# Antibody substitutions at a Sushi domain of mouse complement receptor type 2

The antibody Fv covers a surface of proline-rich loops and short strands, bearing an arginine, a tyrosine and several aliphatic side chains, on a Sushi domain of mouse complement receptor type 2.

Target sequence: ILCPPPPPVRNGSHTGSFSENVPYGSTVTYTCDPSPEKGVSFTLIGEKTINCTTGSQKTGIWSGPAPYCVL

Starting Fv: VH: QVQLVQSGAEVKKPGASVKVSCKASGYTFTEYYMNWVRQAPRQGLEWMGMILPELDKARYAQKFKDRVTMTRDTSTSTVYMELSSLRSEDTAVYYCARDNLRTQEQGLDYWGQGTLVTVSS VL: DIVMTQTPLSLSVTPGQPASISCRSSESLVNKNGANYLYWYLHKPGQPPQLLIYLASNRFSGVPDRFSGSGSGTDFTLKISRVEAEDVGVYYCMQSRYDRLTFGGGTKVEIK

Computed backbone of the complex, before any changes:
Amino acid sequence: ILCPPPPPVRNGSHTGSFSENVPYGSTVTYTCDPSPEKGVSFTLIGEKTINCTTGSQKTGIWSGPAPYCVL
Amino acid sequence: QVQLVQSGAEVKKPGASVKVSCKASGYTFTEYYMNWVRQAPRQGLEWMGMILPELDKARYAQKFKDRVTMTRDTSTSTVYMELSSLRSEDTAVYYCARDNLRTQEQGLDYWGQGTLVTVSS
Amino acid sequence: DIVMTQTPLSLSVTPGQPASISCRSSESLVNKNGANYLYWYLHKPGQPPQLLIYLASNRFSGVPDRFSGSGSGTDFTLKISRVEAEDVGVYYCMQSRYDRLTFGGGTKVEIK
Repeated sequence: ILCPPPPPVRNGSHTGSFSENVPYGSTVTYTCDPSPEKGVSFTLIGEKTINCTTGSQKTGIWSGPAPYCVL
Repeated sequence: QVQLVQSGAEVKKPGASVKVSCKASGYTFTEYYMNWVRQAPRQGLEWMGMILPELDKARYAQKFKDRVTMTRDTSTSTVYMELSSLRSEDTAVYYCARDNLRTQEQGLDYWGQGTLVTVSS
Repeated sequence: DIVMTQTPLSLSVTPGQPASISCRSSESLVNKNGANYLYWYLHKPGQPPQLLIYLASNRFSGVPDRFSGSGSGTDFTLKISRVEAEDVGVYYCMQSRYDRLTFGGGTKVEIK
């Protein structure tokens, strides 16, 4: 059972592959990019970590939406 | 299904303010940035700023920082852009545009129909 | 602000022939994972702009495969393999790095 590649996040990254399907039970962790502006940093909104679970039809689905990065 | 509907055209005198609205439907309003982009006659597209409705937090282009305010009303799923101290150079079509950060297809994916603001004496 | 420079300013193209538009940024648009925060839009007369390409090379839903984007870092290209009458308009590149958006100056494409 495979999930699609983890959703990308603007101004951030994740630990998984950007192009390959991901096995059931895998987890990915998101981080936000550093900001070039002093005193300003991206804040991660949502769940930092998601995992590949199974849907009702033996399909891989991510446990929730990707987070996003906000200044 | 996503739809952004803007308020109608406006005519203003120099020194006045204008407030343009953008009503969103067909998606979870609070989870996406809303951007404002304008185009003056014979000019290119110019970004003015963005607001994240969930946090009521806006970022403005440096050029407009002192004259623009972006606000929202979550009960009506509406974003507002107010531009003050208008000059003739502010004559333009103003667009709201949704910033798709929540899916794999990122970018300004849905745009309002545009609002013509004319500044003349 | 990141300055986006498009060339050429305009193109006049015979129908069915290819077109190529260049966009250059004053700063790198790539993050540490290789994503390029570069987008292409088409602005047709009487319509709002429409998204064509996101993250430098990915076609937005419904965009014909004759449109392709390429490039990385500071140099990007939009190609139209066979220009059709419906492709007429002004093309803009845009960058979104650090949530401060800037557009290129535009490239007008018309049919000769």

All complexes are modelled, and the binding outcomes drawn from them are predictions rather than measurements. Binder residues are labelled heavy or light and numbered sequentially along each chain. Each variant is built on and compared with the incumbent, the best design so far.

## Heavy R102K

Heavy R102, in CDR-H3, lies against target Y68. Judged against the starting design, the lysine variant's predicted hold is neither firmer nor looser. Lysine, also long and cationic, preserves the contact. Arginine stays.

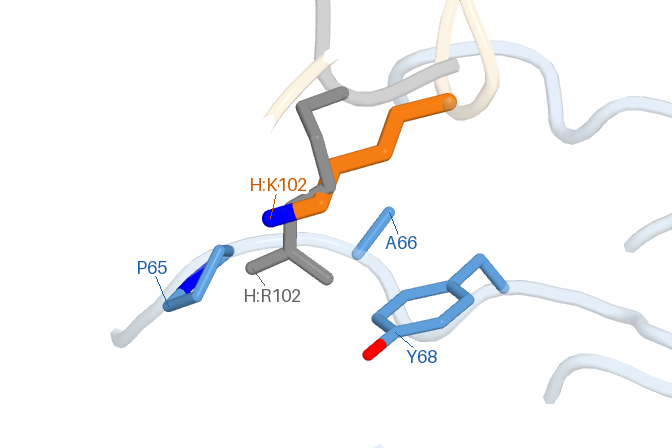
Heavy R102K, with the old side chain gray, the new one orange, and target P65, A66 and Y68 blue. Throughout, dashed lines are the polar contacts of just the one model drawn; the text goes by what most predictions agree on, which may be fewer bonds.

## Heavy K57F

Consider phenylalanine for heavy K57, a CDR-H2 residue hydrogen-bonded to the backbone of target L71. Predicted affinity is neither raised nor lowered, and lysine stays. The ring meets target V70, but losing that bond and the links from light D99 to target R10 and N11 may offset this packing.

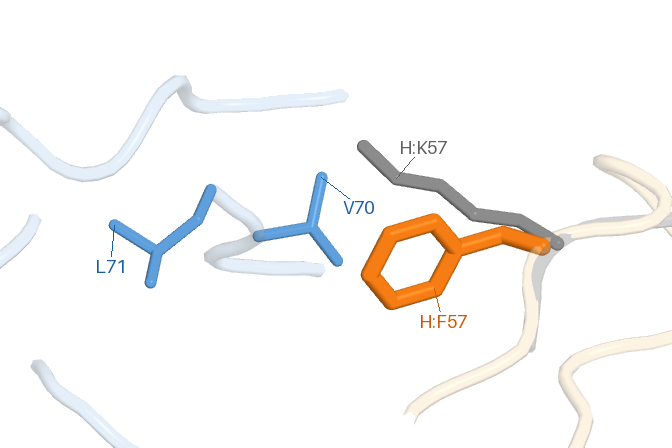
Heavy K57F beside target V70 and L71, with the old binder overlaid on the new pose.

## Light Y98L

Light Y98, in CDR-L3, contacts target P36 and F42, while its backbone hydrogen-bonds to target N11. The prediction for leucine is unaffected binding. All these contacts persist, suggesting that they need no aromatic ring. The incumbent stands.

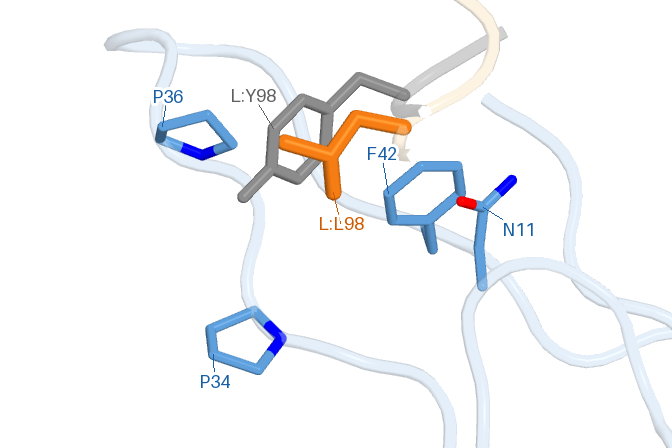
Light Y98L with target N11, P34, P36 and F42.

## Heavy K57L

If leucine replaced heavy K57, removing its bond to target L71, binding would probably be unchanged. Leucine rests on target V70 and heavy R102 gains a hydrogen bond to target Y68, apparently an even exchange. Lysine remains.

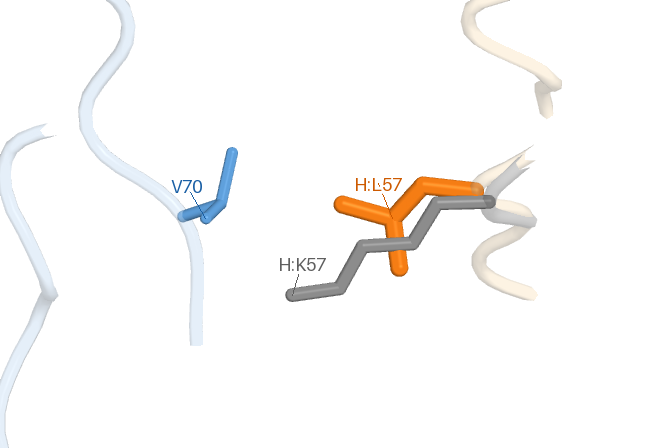
Heavy K57L beside target V70, with the old binder overlaid on the new pose.

## Heavy Q104T and light R100L

Heavy Q104 in CDR-H3 contacts target P8, and light R100 in CDR-L3 forms a salt bridge with target E37. With threonine and leucine respectively, the modelled hold matches the incumbent's, and neither is kept. Threonine contacts target P7 instead, while leucine only grazes E37, suggesting a dispensable salt bridge.

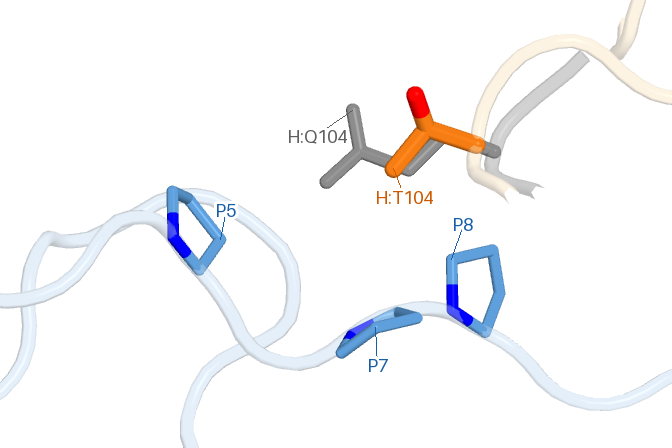
Heavy Q104T with target P5, P7 and P8.

## Heavy L55D

Consider aspartate for heavy L55, which brushes target V70 from CDR-H2. Computed affinity is about the same, so leucine stays. Aspartate finds no lasting partner, consistent with a peripheral position.

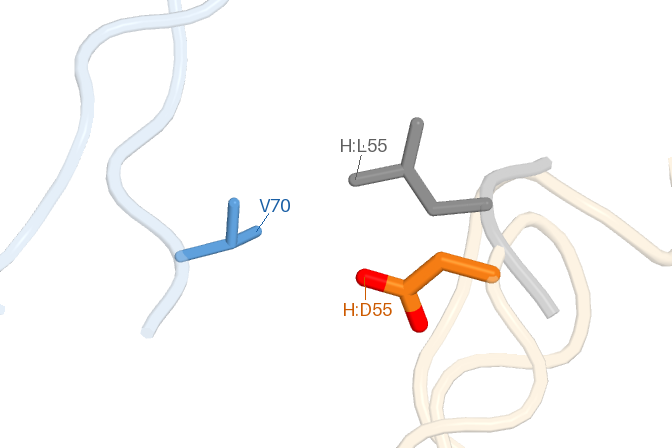
Heavy L55D near target V70.

## Heavy K57Y

Tyrosine now replaces heavy K57, the lysine bonded to the backbone of target L71. The predicted result is improved binding, and this variant becomes the incumbent. Tyrosine covers target V70 and L71, whereas phenylalanine and leucine pack only against V70, which may explain its advantage. Elsewhere, heavy M50, Q104 and Q106 gain contacts with target R10, P5 and P8 respectively, although light D99 loses its salt bridge.

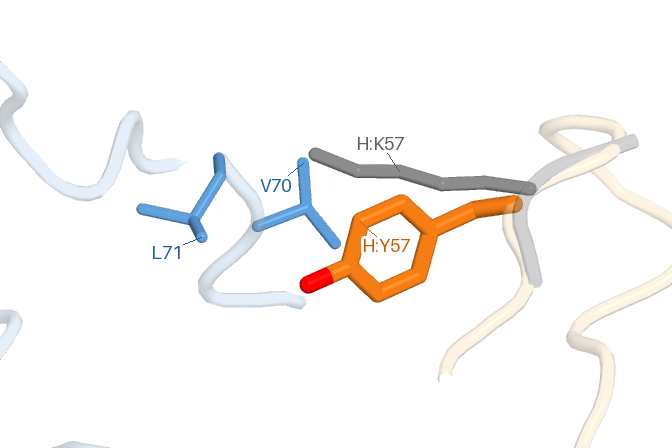
Heavy K57Y beside target V70 and L71, with the old binder overlaid on the new pose.

## Light S96G

Light S96, in CDR-L3, skims target R10. With glycine there, binding would probably be unaffected. The marginal contact persists, so the hydroxyl seems to contribute little. Serine is retained.

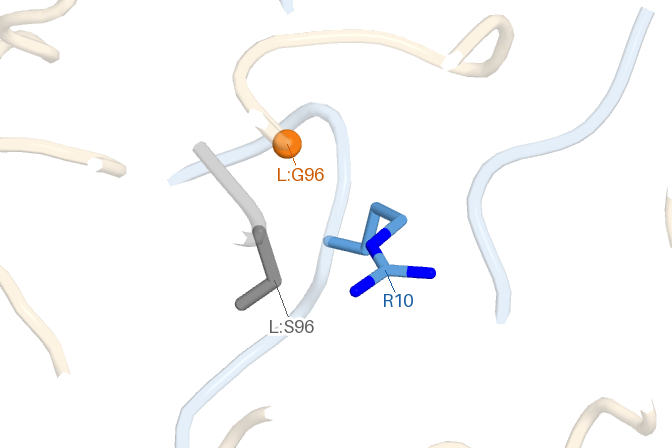
Light S96G near target R10.

## Heavy M50T

Heavy M50, in CDR-H2, rests against target R10. The threonine variant's expected hold is neither firmer nor looser, and methionine stays. Threonine makes no stable contact, but a hydrogen bond from heavy E54 to target Y68 and packing of heavy R59 against target L71 may compensate.

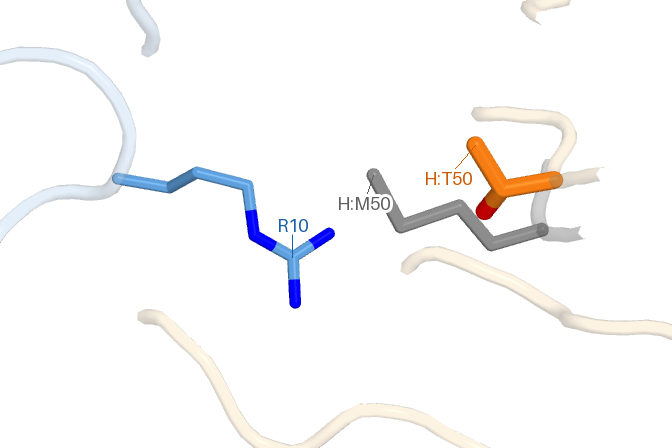
Heavy M50T near target R10.

## Heavy L101T and light Y37F

Consider threonine for heavy L101, which meets target R10 from CDR-H3, together with phenylalanine for light Y37, which in the incumbent meets target P8 from CDR-L1. Predicted affinity is raised, and both are carried forward.

Light F37 spans target P8, V9 and R10, whereas heavy T101 makes only glancing contacts. Heavy R102 and Q106 gain hydrogen bonds to the target backbone at A66 and P8 respectively, and light L55 reaches P8. Removing a hydroxyl and shrinking the leucine may let the loops sit closer, but the substitutions cannot be credited separately.

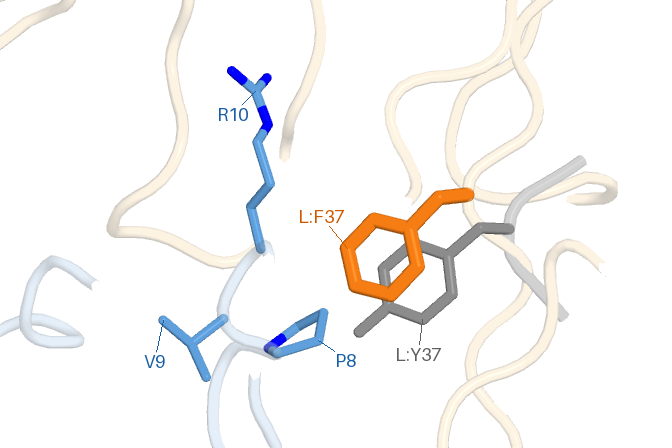
Light Y37F with target P8, V9 and R10.

## Light N31D and light L101F

Light N31 in CDR-L1 hydrogen-bonds to the backbone of target G12, and light L101 in CDR-L3 grazes target R10. With aspartate and phenylalanine respectively, the forecast is unchanged binding, and neither is adopted. Aspartate, lacking the amide donor, loses the bond, while phenylalanine packs against R10, so the effects may cancel.

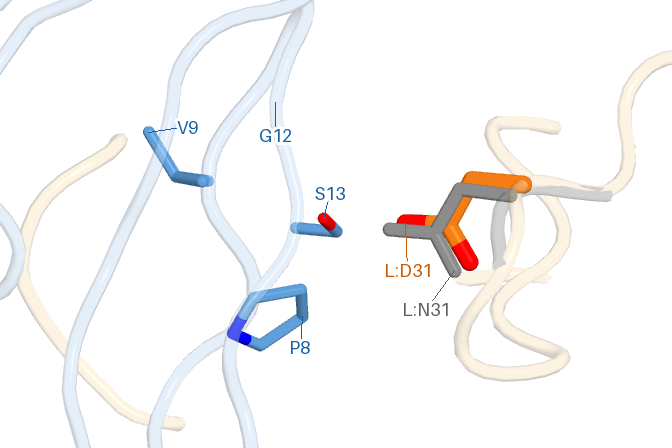
Light N31D with target P8, V9, G12 and S13.

## Heavy R102Y

Heavy R102 now lies against target P65 and Y68, hydrogen-bonding to Y68 and the A66 backbone. If tyrosine replaced it, binding would probably be compromised, so arginine stays. Tyrosine keeps the P65 and Y68 contacts but loses the bonds to A66, perhaps because a rigid ring cannot reproduce arginine's flexible reach.

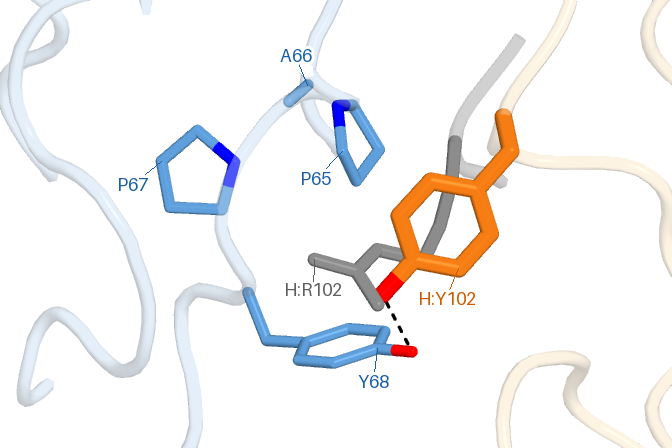
Heavy R102Y with target P65, A66, P67 and Y68.

## Heavy T103G and heavy Q106G

In CDR-H3, heavy T103 brushes target P7, while heavy Q106 packs against target P8 and bonds to its backbone. With glycine at both, the predicted hold is looser than the incumbent's, and the pair is dropped. Heavy G103 remains marginal, heavy G106 disengages, and heavy R102 loses its main-chain bond to target A66. Both the missing glutamine and a more flexible loop could contribute.

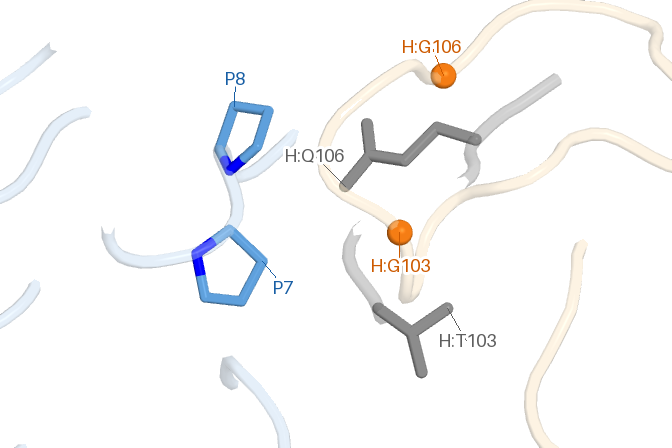
Heavy T103G and Q106G with target P7 and P8.

## Light Y98T

Consider threonine for light Y98, which by now only skims target R10, N11 and D33. Computed affinity is raised, making this variant the incumbent. Threonine merely grazes R10 and N11, while heavy Y57 loses its packing with target L71 and heavy R102 its bond to target Y68. The contacts do not explain the gain.

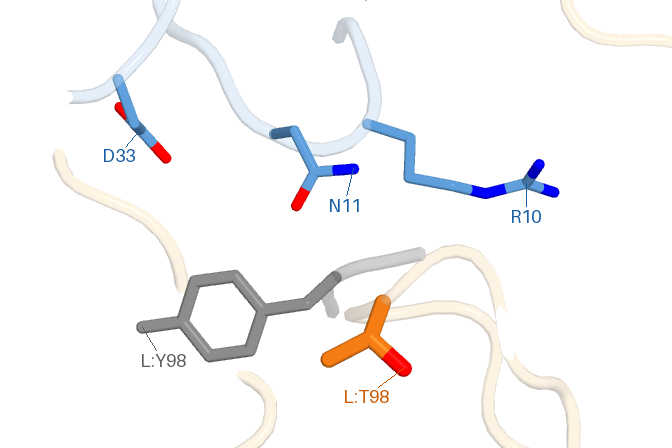
Light Y98T with target R10, N11 and D33.

## Heavy E54I

Heavy E54, in CDR-H2, has no consistent target partner in the incumbent. The prediction for isoleucine is unaffected binding, and glutamate stays. Isoleucine scarcely reaches target Y68, probably burying too little surface to matter.

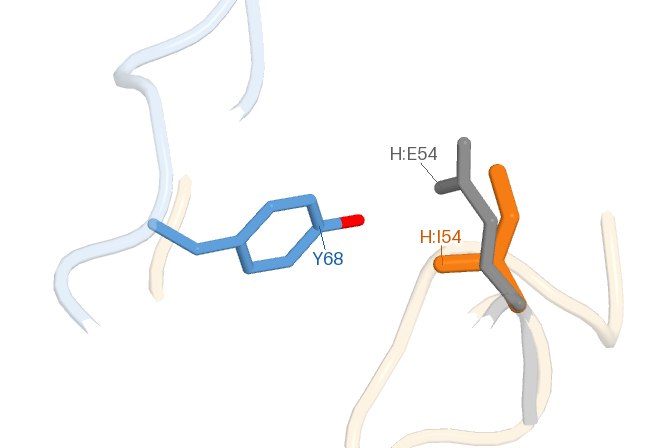
Heavy E54I near target Y68.

## Light F37Y and light L55I

Light F37 covers target P8, V9 and R10, and light L55 in CDR-L2 also meets P8. If they became tyrosine and isoleucine, binding would probably suffer, so neither is kept. Tyrosine only brushes target G12, and isoleucine target F18. The added hydroxyl, the altered branching or both may disrupt packing around the proline.

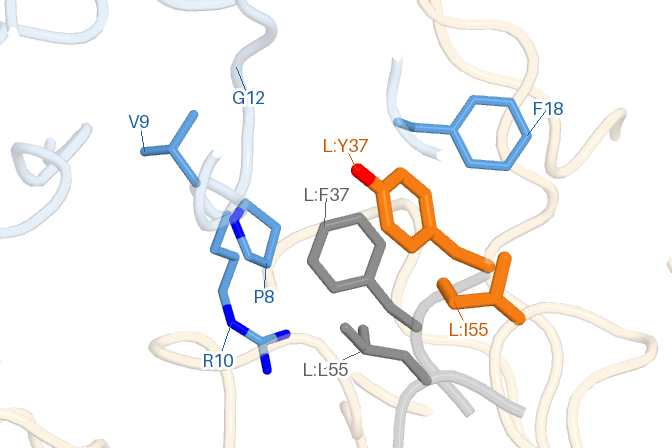
Light F37Y and L55I with target P8, V9, R10, G12 and F18.

## Light L101W

Light L101 makes faint contact with target R10. Judged against the incumbent, the tryptophan variant's modelled hold is looser, and leucine stays. Tryptophan presses against R10, but light A35, light F37 and heavy Y33 lose packing with target P8, V9 and Y68 respectively. Since phenylalanine is tolerated alongside light N31D, the larger indole may exceed the available space.

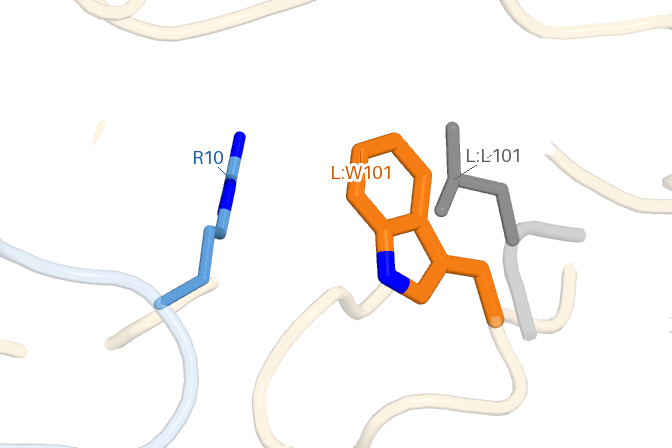
Light L101W beside target R10.

## Light F37A

Consider alanine for light F37, the ring lying across target P8, V9 and R10. Predicted affinity is greatly lowered, and phenylalanine is retained. Alanine makes no lasting contact, the pose shifts, and heavy E31 and Y33 lose their contacts with target Y68. The ring therefore appears to help position both chains.

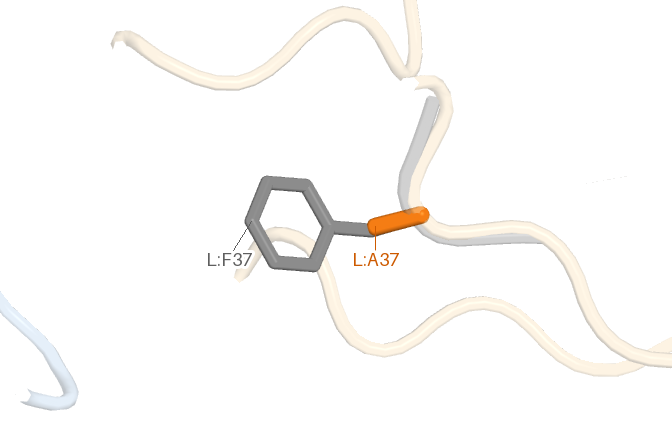
Light F37A, with the old binder overlaid on the new pose and no target residue near enough to draw.

## The resulting design and the target's preferences

The best design overall carries heavy K57Y and L101T with light Y37F and Y98T, and is predicted to bind far better than the starting Fv.

Final Fv: VH: QVQLVQSGAEVKKPGASVKVSCKASGYTFTEYYMNWVRQAPRQGLEWMGMILPELDYARYAQKFKDRVTMTRDTSTSTVYMELSSLRSEDTAVYYCARDNTRTQEQGLDYWGQGTLVTVSS VL: DIVMTQTPLSLSVTPGQPASISCRSSESLVNKNGANFLYWYLHKPGQPPQLLIYLASNRFSGVPDRFSGSGSGTDFTLKISRVEAEDVGVYYCMQSRTDRLTFGGGTKVEIK

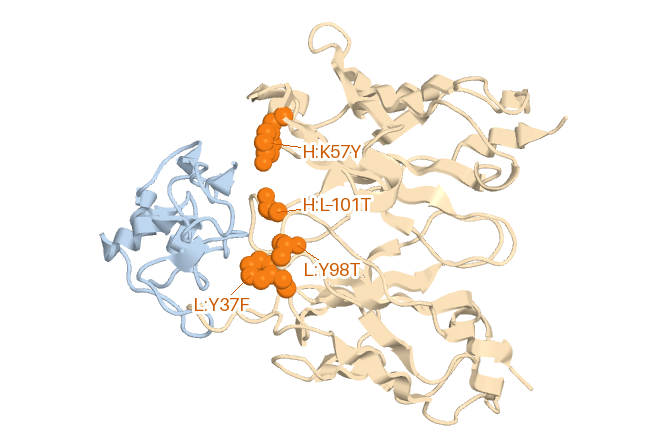
The final complex, with the target pale blue, the binder pale orange and the substituted side chains as orange spheres.

The predictions favor a nonpolar aromatic ring at light 37 across target P8, V9 and R10, with light L55 and heavy Q106 also enclosing the proline. They favor tyrosine at heavy 57, which finally packs against target V70 and bonds to the L71 backbone, and arginine at heavy 102 to reach the backbone of target A66. Threonine is preferred at light 98 for unclear reasons, and is supported at heavy 101 only together with light F37.

The model also pairs acidic heavy D99 with target R10, sets heavy Y33 and L52 against target Y68, and bonds light N33 to the backbone of target H14 and G16, although no variant tests these positions. The predictions disfavor removing the light 37 ring above all. They also weigh against tryptophan at light 101, tyrosine at heavy 102, paired glycines at heavy 103 and 106, and light F37Y combined with light L55I.